The target is a DUF465 domain-containing protein from Cupriavidus.

Target sequence: MHPALEVTRNIEEDLEDLDETDQAIERLGKRIDAQQQRIAHLKRDGIASETAEQIRANMCDSLKELIMHRALVMHAITYRH

Starting nanobody, numbered sequentially along the chain: QVQLQESGGGLVQPGGSLRLSCAASGSISSFLQIGWYRQAPGKQREQVATILDDGNIYYADSVKGRFTISRDNAKNTVYLQMNSLKPEDTAVYYCNADWPGPDGGVEYSWGQGTQVTVSS

The two are predicted to dock like this:
Amino acid sequence: MHPALEVTRNIEEDLEDLDETDQAIERLGKRIDAQQQRIAHLKRDGIASETAEQIRANMCDSLKELIMHRALVMHAITYRH
Amino acid sequence: QVQLQESGGGLVQPGGSLRLSCAASGSISSFLQIGWYRQAPGKQREQVATILDDGNIYYADSVKGRFTISRDNAKNTVYLQMNSLKPEDTAVYYCNADWPGPDGGVEYSWGQGTQVTVSS
Repeated sequence: MHPALEVTRNIEEDLEDLDETDQAIERLGKRIDAQQQRIAHLKRDGIASETAEQIRANMCDSLKELIMHRALVMHAITYRH
Repeated sequence: QVQLQESGGGLVQPGGSLRLSCAASGSISSFLQIGWYRQAPGKQREQVATILDDGNIYYADSVKGRFTISRDNAKNTVYLQMNSLKPEDTAVYYCNADWPGPDGGVEYSWGQGTQVTVSS
């Protein structure tokens, strides 16, 4: 009883993690694009953009981490189940 | 287009405090980012504090620990609490925001500015 519930729950947790990760990747991608448009606006207007560029760099780093996390979740799904 | 209106500027002595408000004509719950920039005479306009739609907050190094940005979504207002003010904080302070526009575009708006003067 317990082992079957634990296996089923683990698969459902992995699928939920994948869905959550995919949604986070999509949202962050939209934020990165919006941030690039903001940087272009600031430069056009002669306004200091260094902070906005650092924010975009941080977003890109977070996206790389999400993509790595997604790969680990997919590996777990493929090889555990 | 969303309009932004700053208020709360004024003259204050060094070490003093001011609270700036930025009232938006539309819902700030849909903004991509909103925050404060400032421009001192003869200087480039620079970022002071920004709230992103994911809740992350960014401050300029020169104001960290002294300034706090916050928002009230029900009032469509963003605040800047400025403590321990210094003469180098003297500037016109501008509210700025981005909103999603049609087909992946981004709308970008500035308020008219409010003067902050820190002087003995």

All structures and binding effects described here are computed, and none has been measured.

The first variant puts Y58L and D98L into the nanobody. Y58, in CDR2, rests against target I55, while D98, in CDR3, forms a salt bridge with target R38. Relative to the starting design, the pair is predicted to strongly disfavor complex formation. No reliable pose emerges. Losing the charge pair is a plausible cause, though the mutations are not separated.

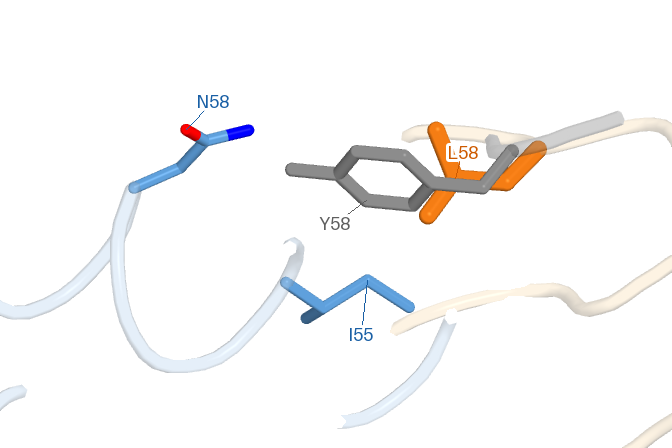
Y58L beside target I55 and N58, with the old side chain gray, the new one orange and target residues blue. Only one of the repeated predictions is pictured each time, with dashes for its possible hydrogen bonds; a bond that most other predictions lack is treated as absent in the text.

Next come Q33R, A97S and Y108H. Q33, in CDR1, hydrogen-bonds to target Q35 and R38; in CDR3, A97 grazes R38 and Y108 lies against target H41 and L42. The model returns greatly impaired binding. The complex is too uncertain to read, but an arginine placed beside target R38 could be repelled.

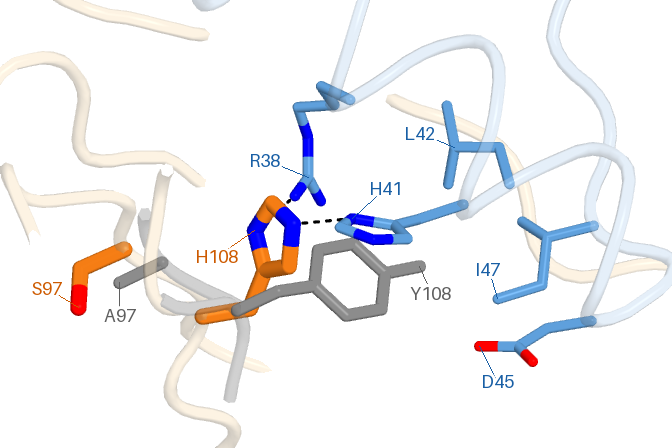
Y108H and A97S with target R38, H41 and L42.

Y58G and D98N alter the side chains that meet target I55 and R38. The computed verdict is sharply reduced binding. There is no trustworthy pose to inspect. Glycine gives up the ring and asparagine keeps aspartate's shape without its charge, so either could matter.

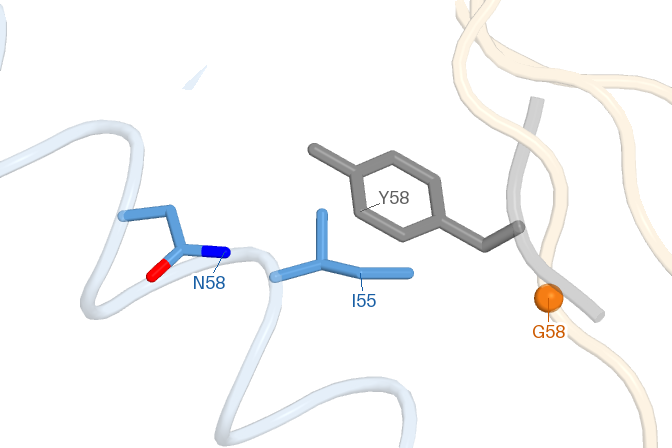
Y58G with target I55 and N58.

L32M, L52F and Y108R change a CDR1 leucine that brushes target A34, a CDR2 leucine against target I55, and the tyrosine over target H41 and L42. With these in the binder, predicted affinity falls steeply. The model cannot place the variant convincingly, and no single mutation can be blamed.

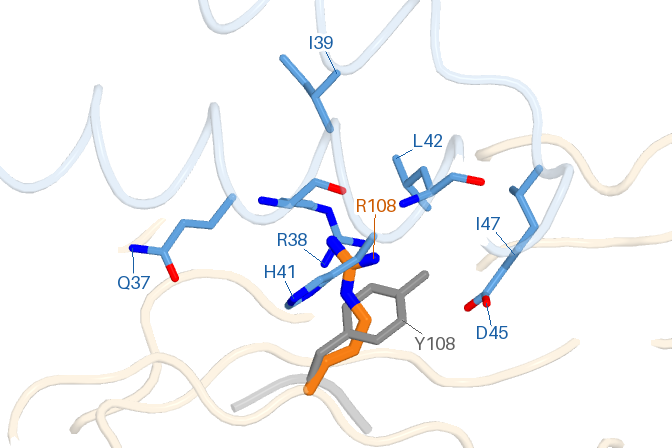
Y108R, laid onto the parent's pose, near target R38, H41 and L42.

G105D replaces a CDR3 glycine that only skims target Q37. Relative to the parent, it seems to favor complex formation in the model, and this variant becomes the parent. The aspartate also just skims Q37, so contacts do not explain the gain; it may restrict a flexible loop.

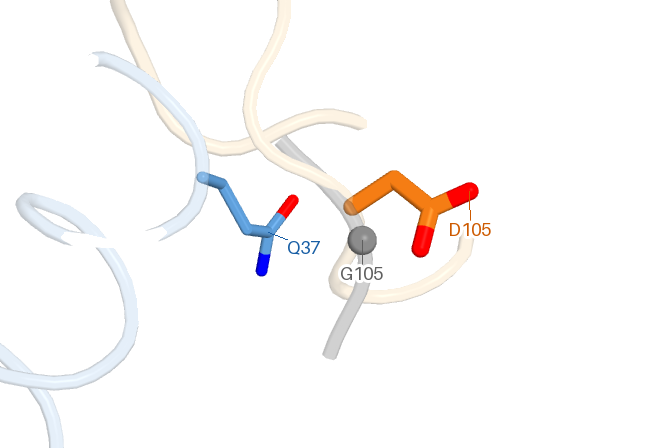
G105D beside target Q37.

The next variant combines D53F, G104Y and D105N. D53, in CDR2, makes a salt bridge with target R31, while G104 and D105 sit at the fringe of target Q37. The prediction is impaired binding. F53 lies against R31, Y104 makes a backbone hydrogen bond to Q37, and binder Y108 loses touch with target L42 and D45. Ring packing may be a poor substitute for the salt bridge, though it is not tested alone.

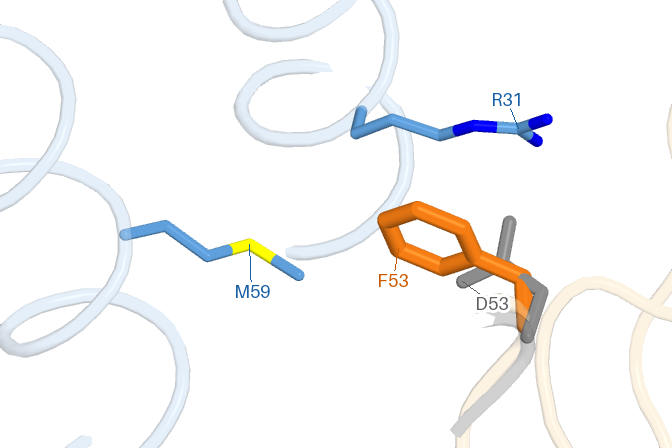
D53F with target R31 and M59.

Y58V shrinks the tyrosine that, in this parent, touches target I55 and hydrogen-bonds to target N58. The modelled verdict is essentially unchanged binding, and the parent stays. Valine keeps the I55 contact without the hydrogen bond, suggesting that a modest hydrophobic group suffices here.

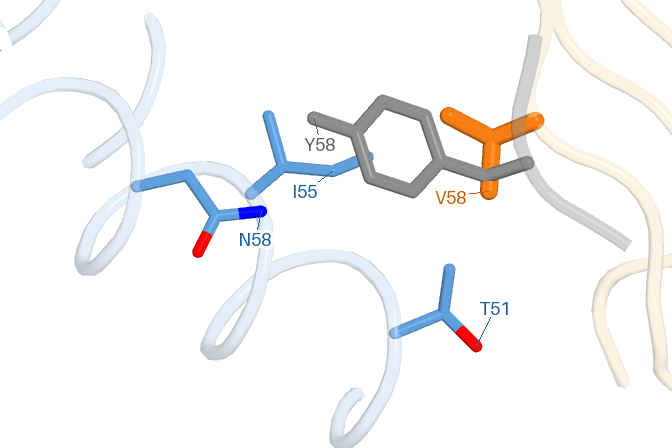
Y58V with target T51, I55 and N58.

Q33E and D105R change the glutamine bonded to target Q35 and R38 and the aspartate near target Q37. Predicted affinity holds, and neither is kept. E33 gains a salt bridge to R38 but drops the Q35 bond, while R105 stays peripheral. Either the effects cancel, or position 105 has no strict need for negative charge.

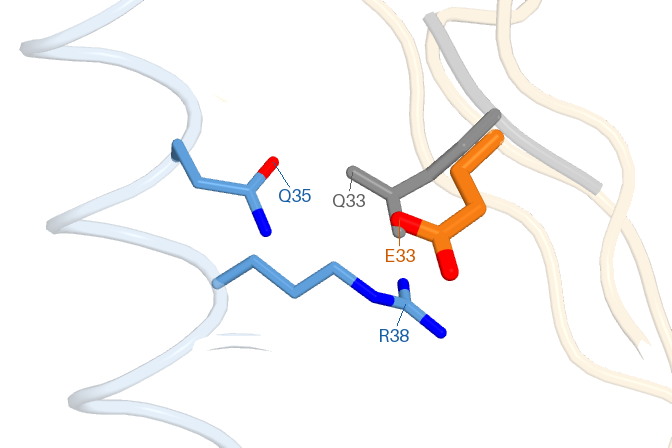
Q33E with target Q35 and R38.

Q33Y, D54W and D98A replace that same glutamine and two aspartates, D54 paired with target R31 and D98 with target R38. Against the parent, the model has them heavily disfavoring the complex. No dependable pose results. Stripping charge partners from both arginines while adding bulky rings is probably too disruptive.

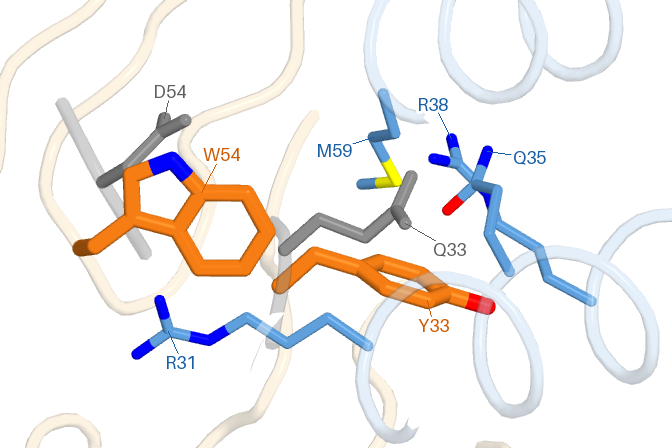
Q33Y and D54W with target R31, Q35 and R38.

G104D, V106I and Y108I all fall in CDR3. G104 grazes target Q37, V106 contacts target A34 and Q37, and Y108 covers target H41 and L42 while hydrogen-bonding to H41 and D45. The model reports improved binding, and all three are carried forward. D104 makes a backbone hydrogen bond to Q37, I106 reaches R38 as well, and I108 retains only H41. A closer fit along the helix may outweigh the tyrosine's lost contacts, but the credit belongs to the set.

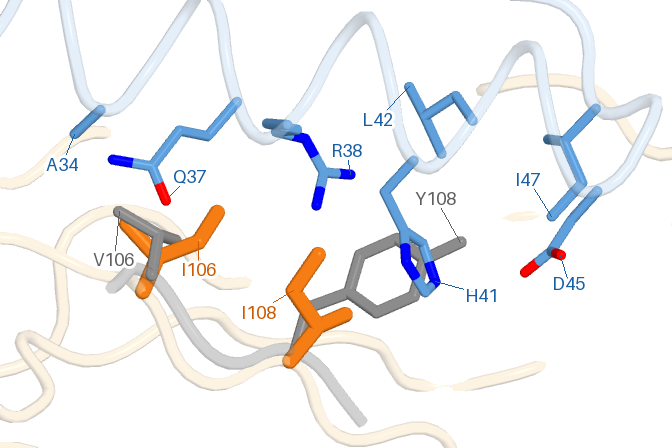
V106I and Y108I with target A34, Q37, R38 and H41.

P100F changes a CDR3 proline with no persistent target contact. The computed verdict is about the same binding, so proline stays. The ring reaches target K30 and A34, but binder L32 loses its backbone bond to target R31, among other shifts. The gains and losses may simply offset.

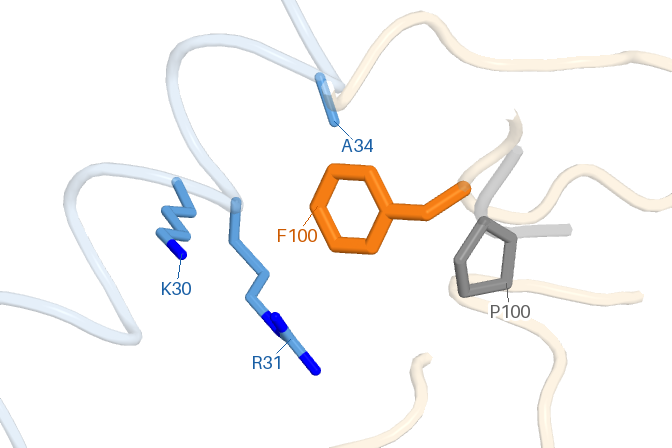
P100F with target K30, R31 and A34.

Y58L returns, now with I106E. Y58 meets target I55 and N58, and I106 spans target A34, Q37 and R38. Predicted affinity drops a long way. L58 still touches I55, while E106 hydrogen-bonds to the R38 backbone but leaves A34 and Q37, and binder D104 loses its Q37 bond too. Since valine is tolerated at 58, a charged group disturbing the packing at 106 is the likelier cause, though unproven.

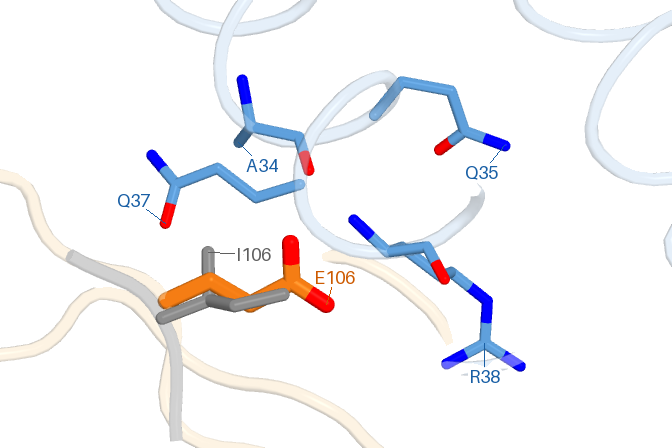
I106E with target A34, Q37 and R38.

D98L, on its own, replaces the aspartate paired with target R38. Relative to the parent, it seems to disfavor the modelled complex. Leucine still lies against R38 but cannot balance its charge, and binder L32 loses contact with target R31. This supports a role for the salt bridge, consistent with the earlier variants lacking D98.

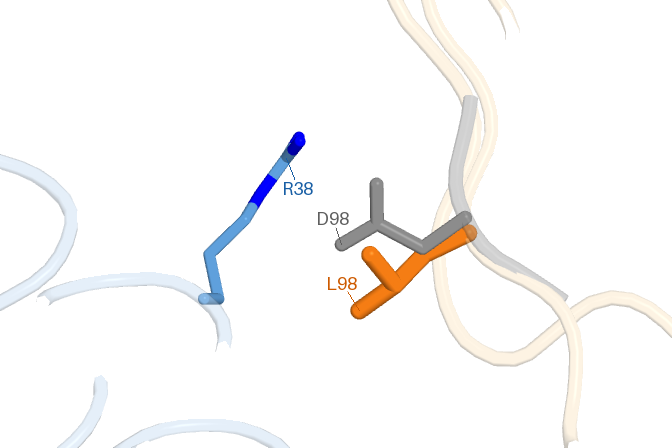
D98L beside target R38.

Q33K, D104R and I106Y alter residues that respectively touch target R38, bond to target Q37 through the backbone, and span target A34 to R38. The model gives severely impaired binding. It finds no credible arrangement; added positive charge near R38 and crowding at 106 are both possible reasons.

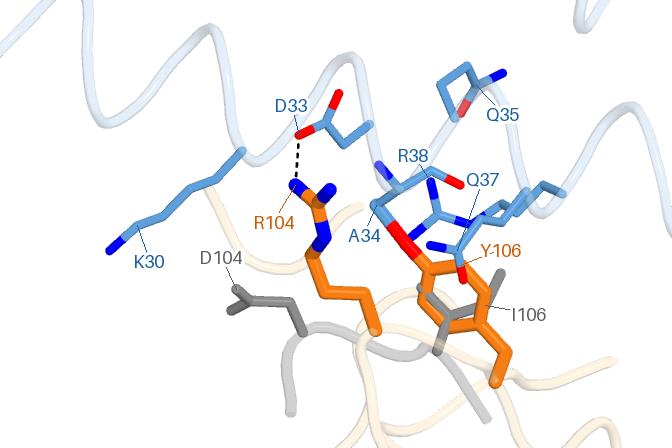
I106Y and D104R with target A34, Q37 and R38.

L52M and I106L are conservative swaps, one against target I55 and the other against target A34, Q37 and R38. The predicted verdict is little change in binding, and the parent stands. M52 keeps I55, and L106 keeps Q37 and R38 without A34. Both sites apparently tolerate aliphatic side chains of similar size.

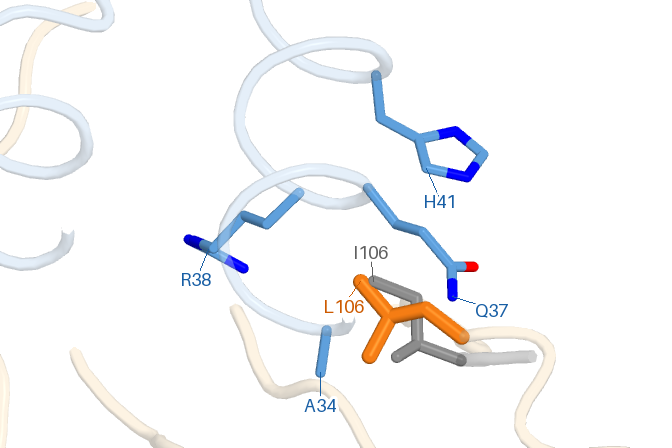
I106L with target A34, Q37 and R38.

L32A trims a leucine that now leans on target R31 and hydrogen-bonds to it through the backbone. Predicted affinity falls. Alanine makes no lasting contact, and although binder D54 picks up a salt bridge to R31, this does not compensate. The leucine's bulk probably helps hold CDR1 where its backbone can bond.

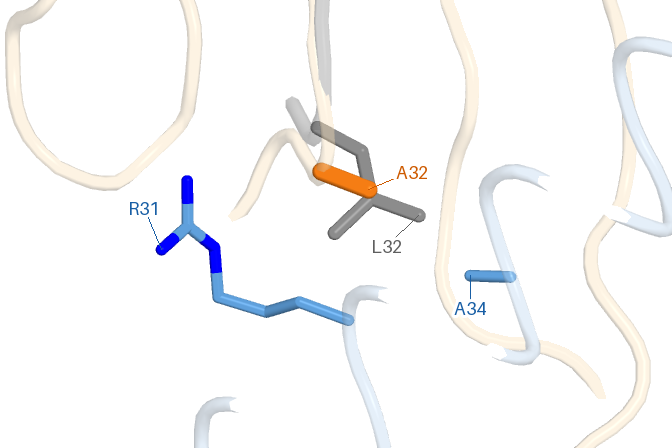
L32A with target R31 and A34.

D105E lengthens the acid at the edge of target Q37. In the model it seems to leave complex formation unaffected, so aspartate is retained. Glutamate is just as marginal a contact, which fits a position with no specific partner.

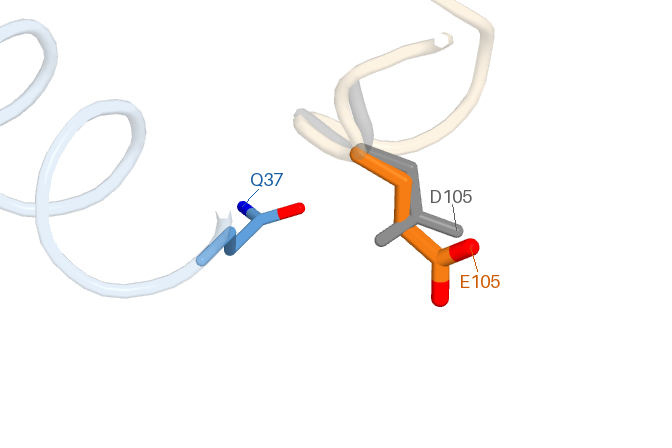
D105E beside target Q37.

F31A and Q33N both lie in CDR1, where F31 has no stable target contact and Q33 now only rests against target R38. The model predicts improved binding, and both are kept. A31 stays clear of the target, N33 hydrogen-bonds to target Q35 while still touching R38, and framework W110 gains target L42. The shorter amide may fit better, or removing the ring may let the loop settle; the pair does not distinguish these.

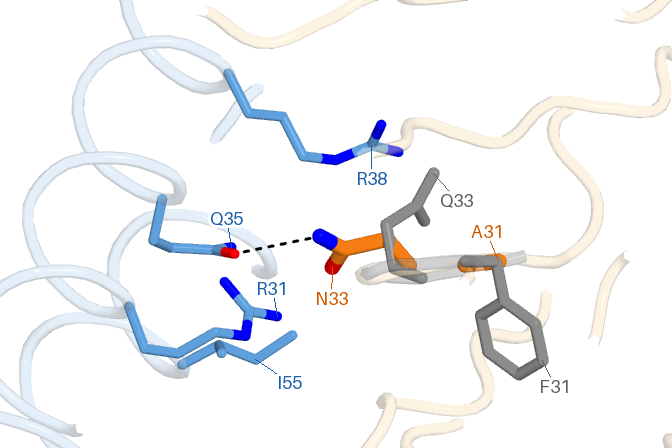
Q33N and F31A with target R31, Q35 and R38.

That variant is the best overall, with a confidently modelled interface and far better predicted binding than the start. It carries F31A, Q33N, G104D, G105D, V106I and Y108I.

Final sequence: QVQLQESGGGLVQPGGSLRLSCAASGSISSALNIGWYRQAPGKQREQVATILDDGNIYYADSVKGRFTISRDNAKNTVYLQMNSLKPEDTAVYYCNADWPGPDDDIEISWGQGTQVTVSS

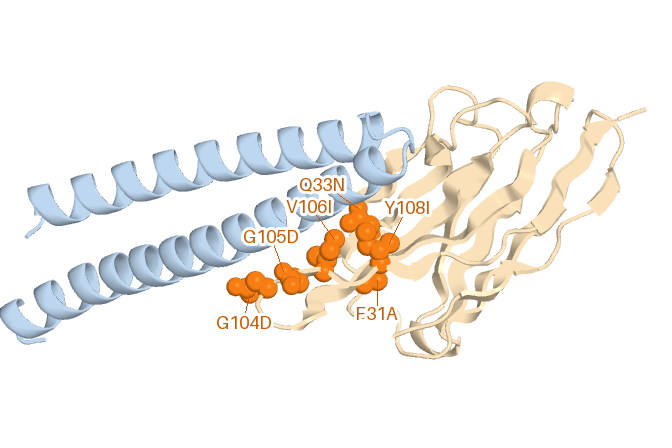
The whole final complex, with the target pale blue, the binder pale orange and the side chains that differ from the start as orange spheres.

The predictions favor a binder that satisfies the target's arginines. Target R38 takes a salt bridge from D98 and hydrogen bonds from Y37 and N96, with the small polar N33 alongside, bonded to target Q35. Target R31 pairs with D53 and is braced by L32.

Around these, the models favor medium aliphatic side chains: isoleucine or leucine at binder 106 along target Q37 and R38, and isoleucine at 108 against target H41. Target I55 wants hydrophobic cover from binder 52 and 58, where a ring at 58 is optional. Binder 104 and 106 bond to target Q37 through the backbone, and 105 does better as aspartate or glutamate than as glycine. Framework Y37, Q44, R45 and W110 hold the target's G46–A48 loop, though they are never varied.

The predictions argue against removing the charge of D98 or shrinking L32. Less certainly, because these changes appear only in combinations, they disfavor a basic residue at binder 33, loss of the acid at 53, and a charged or aromatic side chain at 106.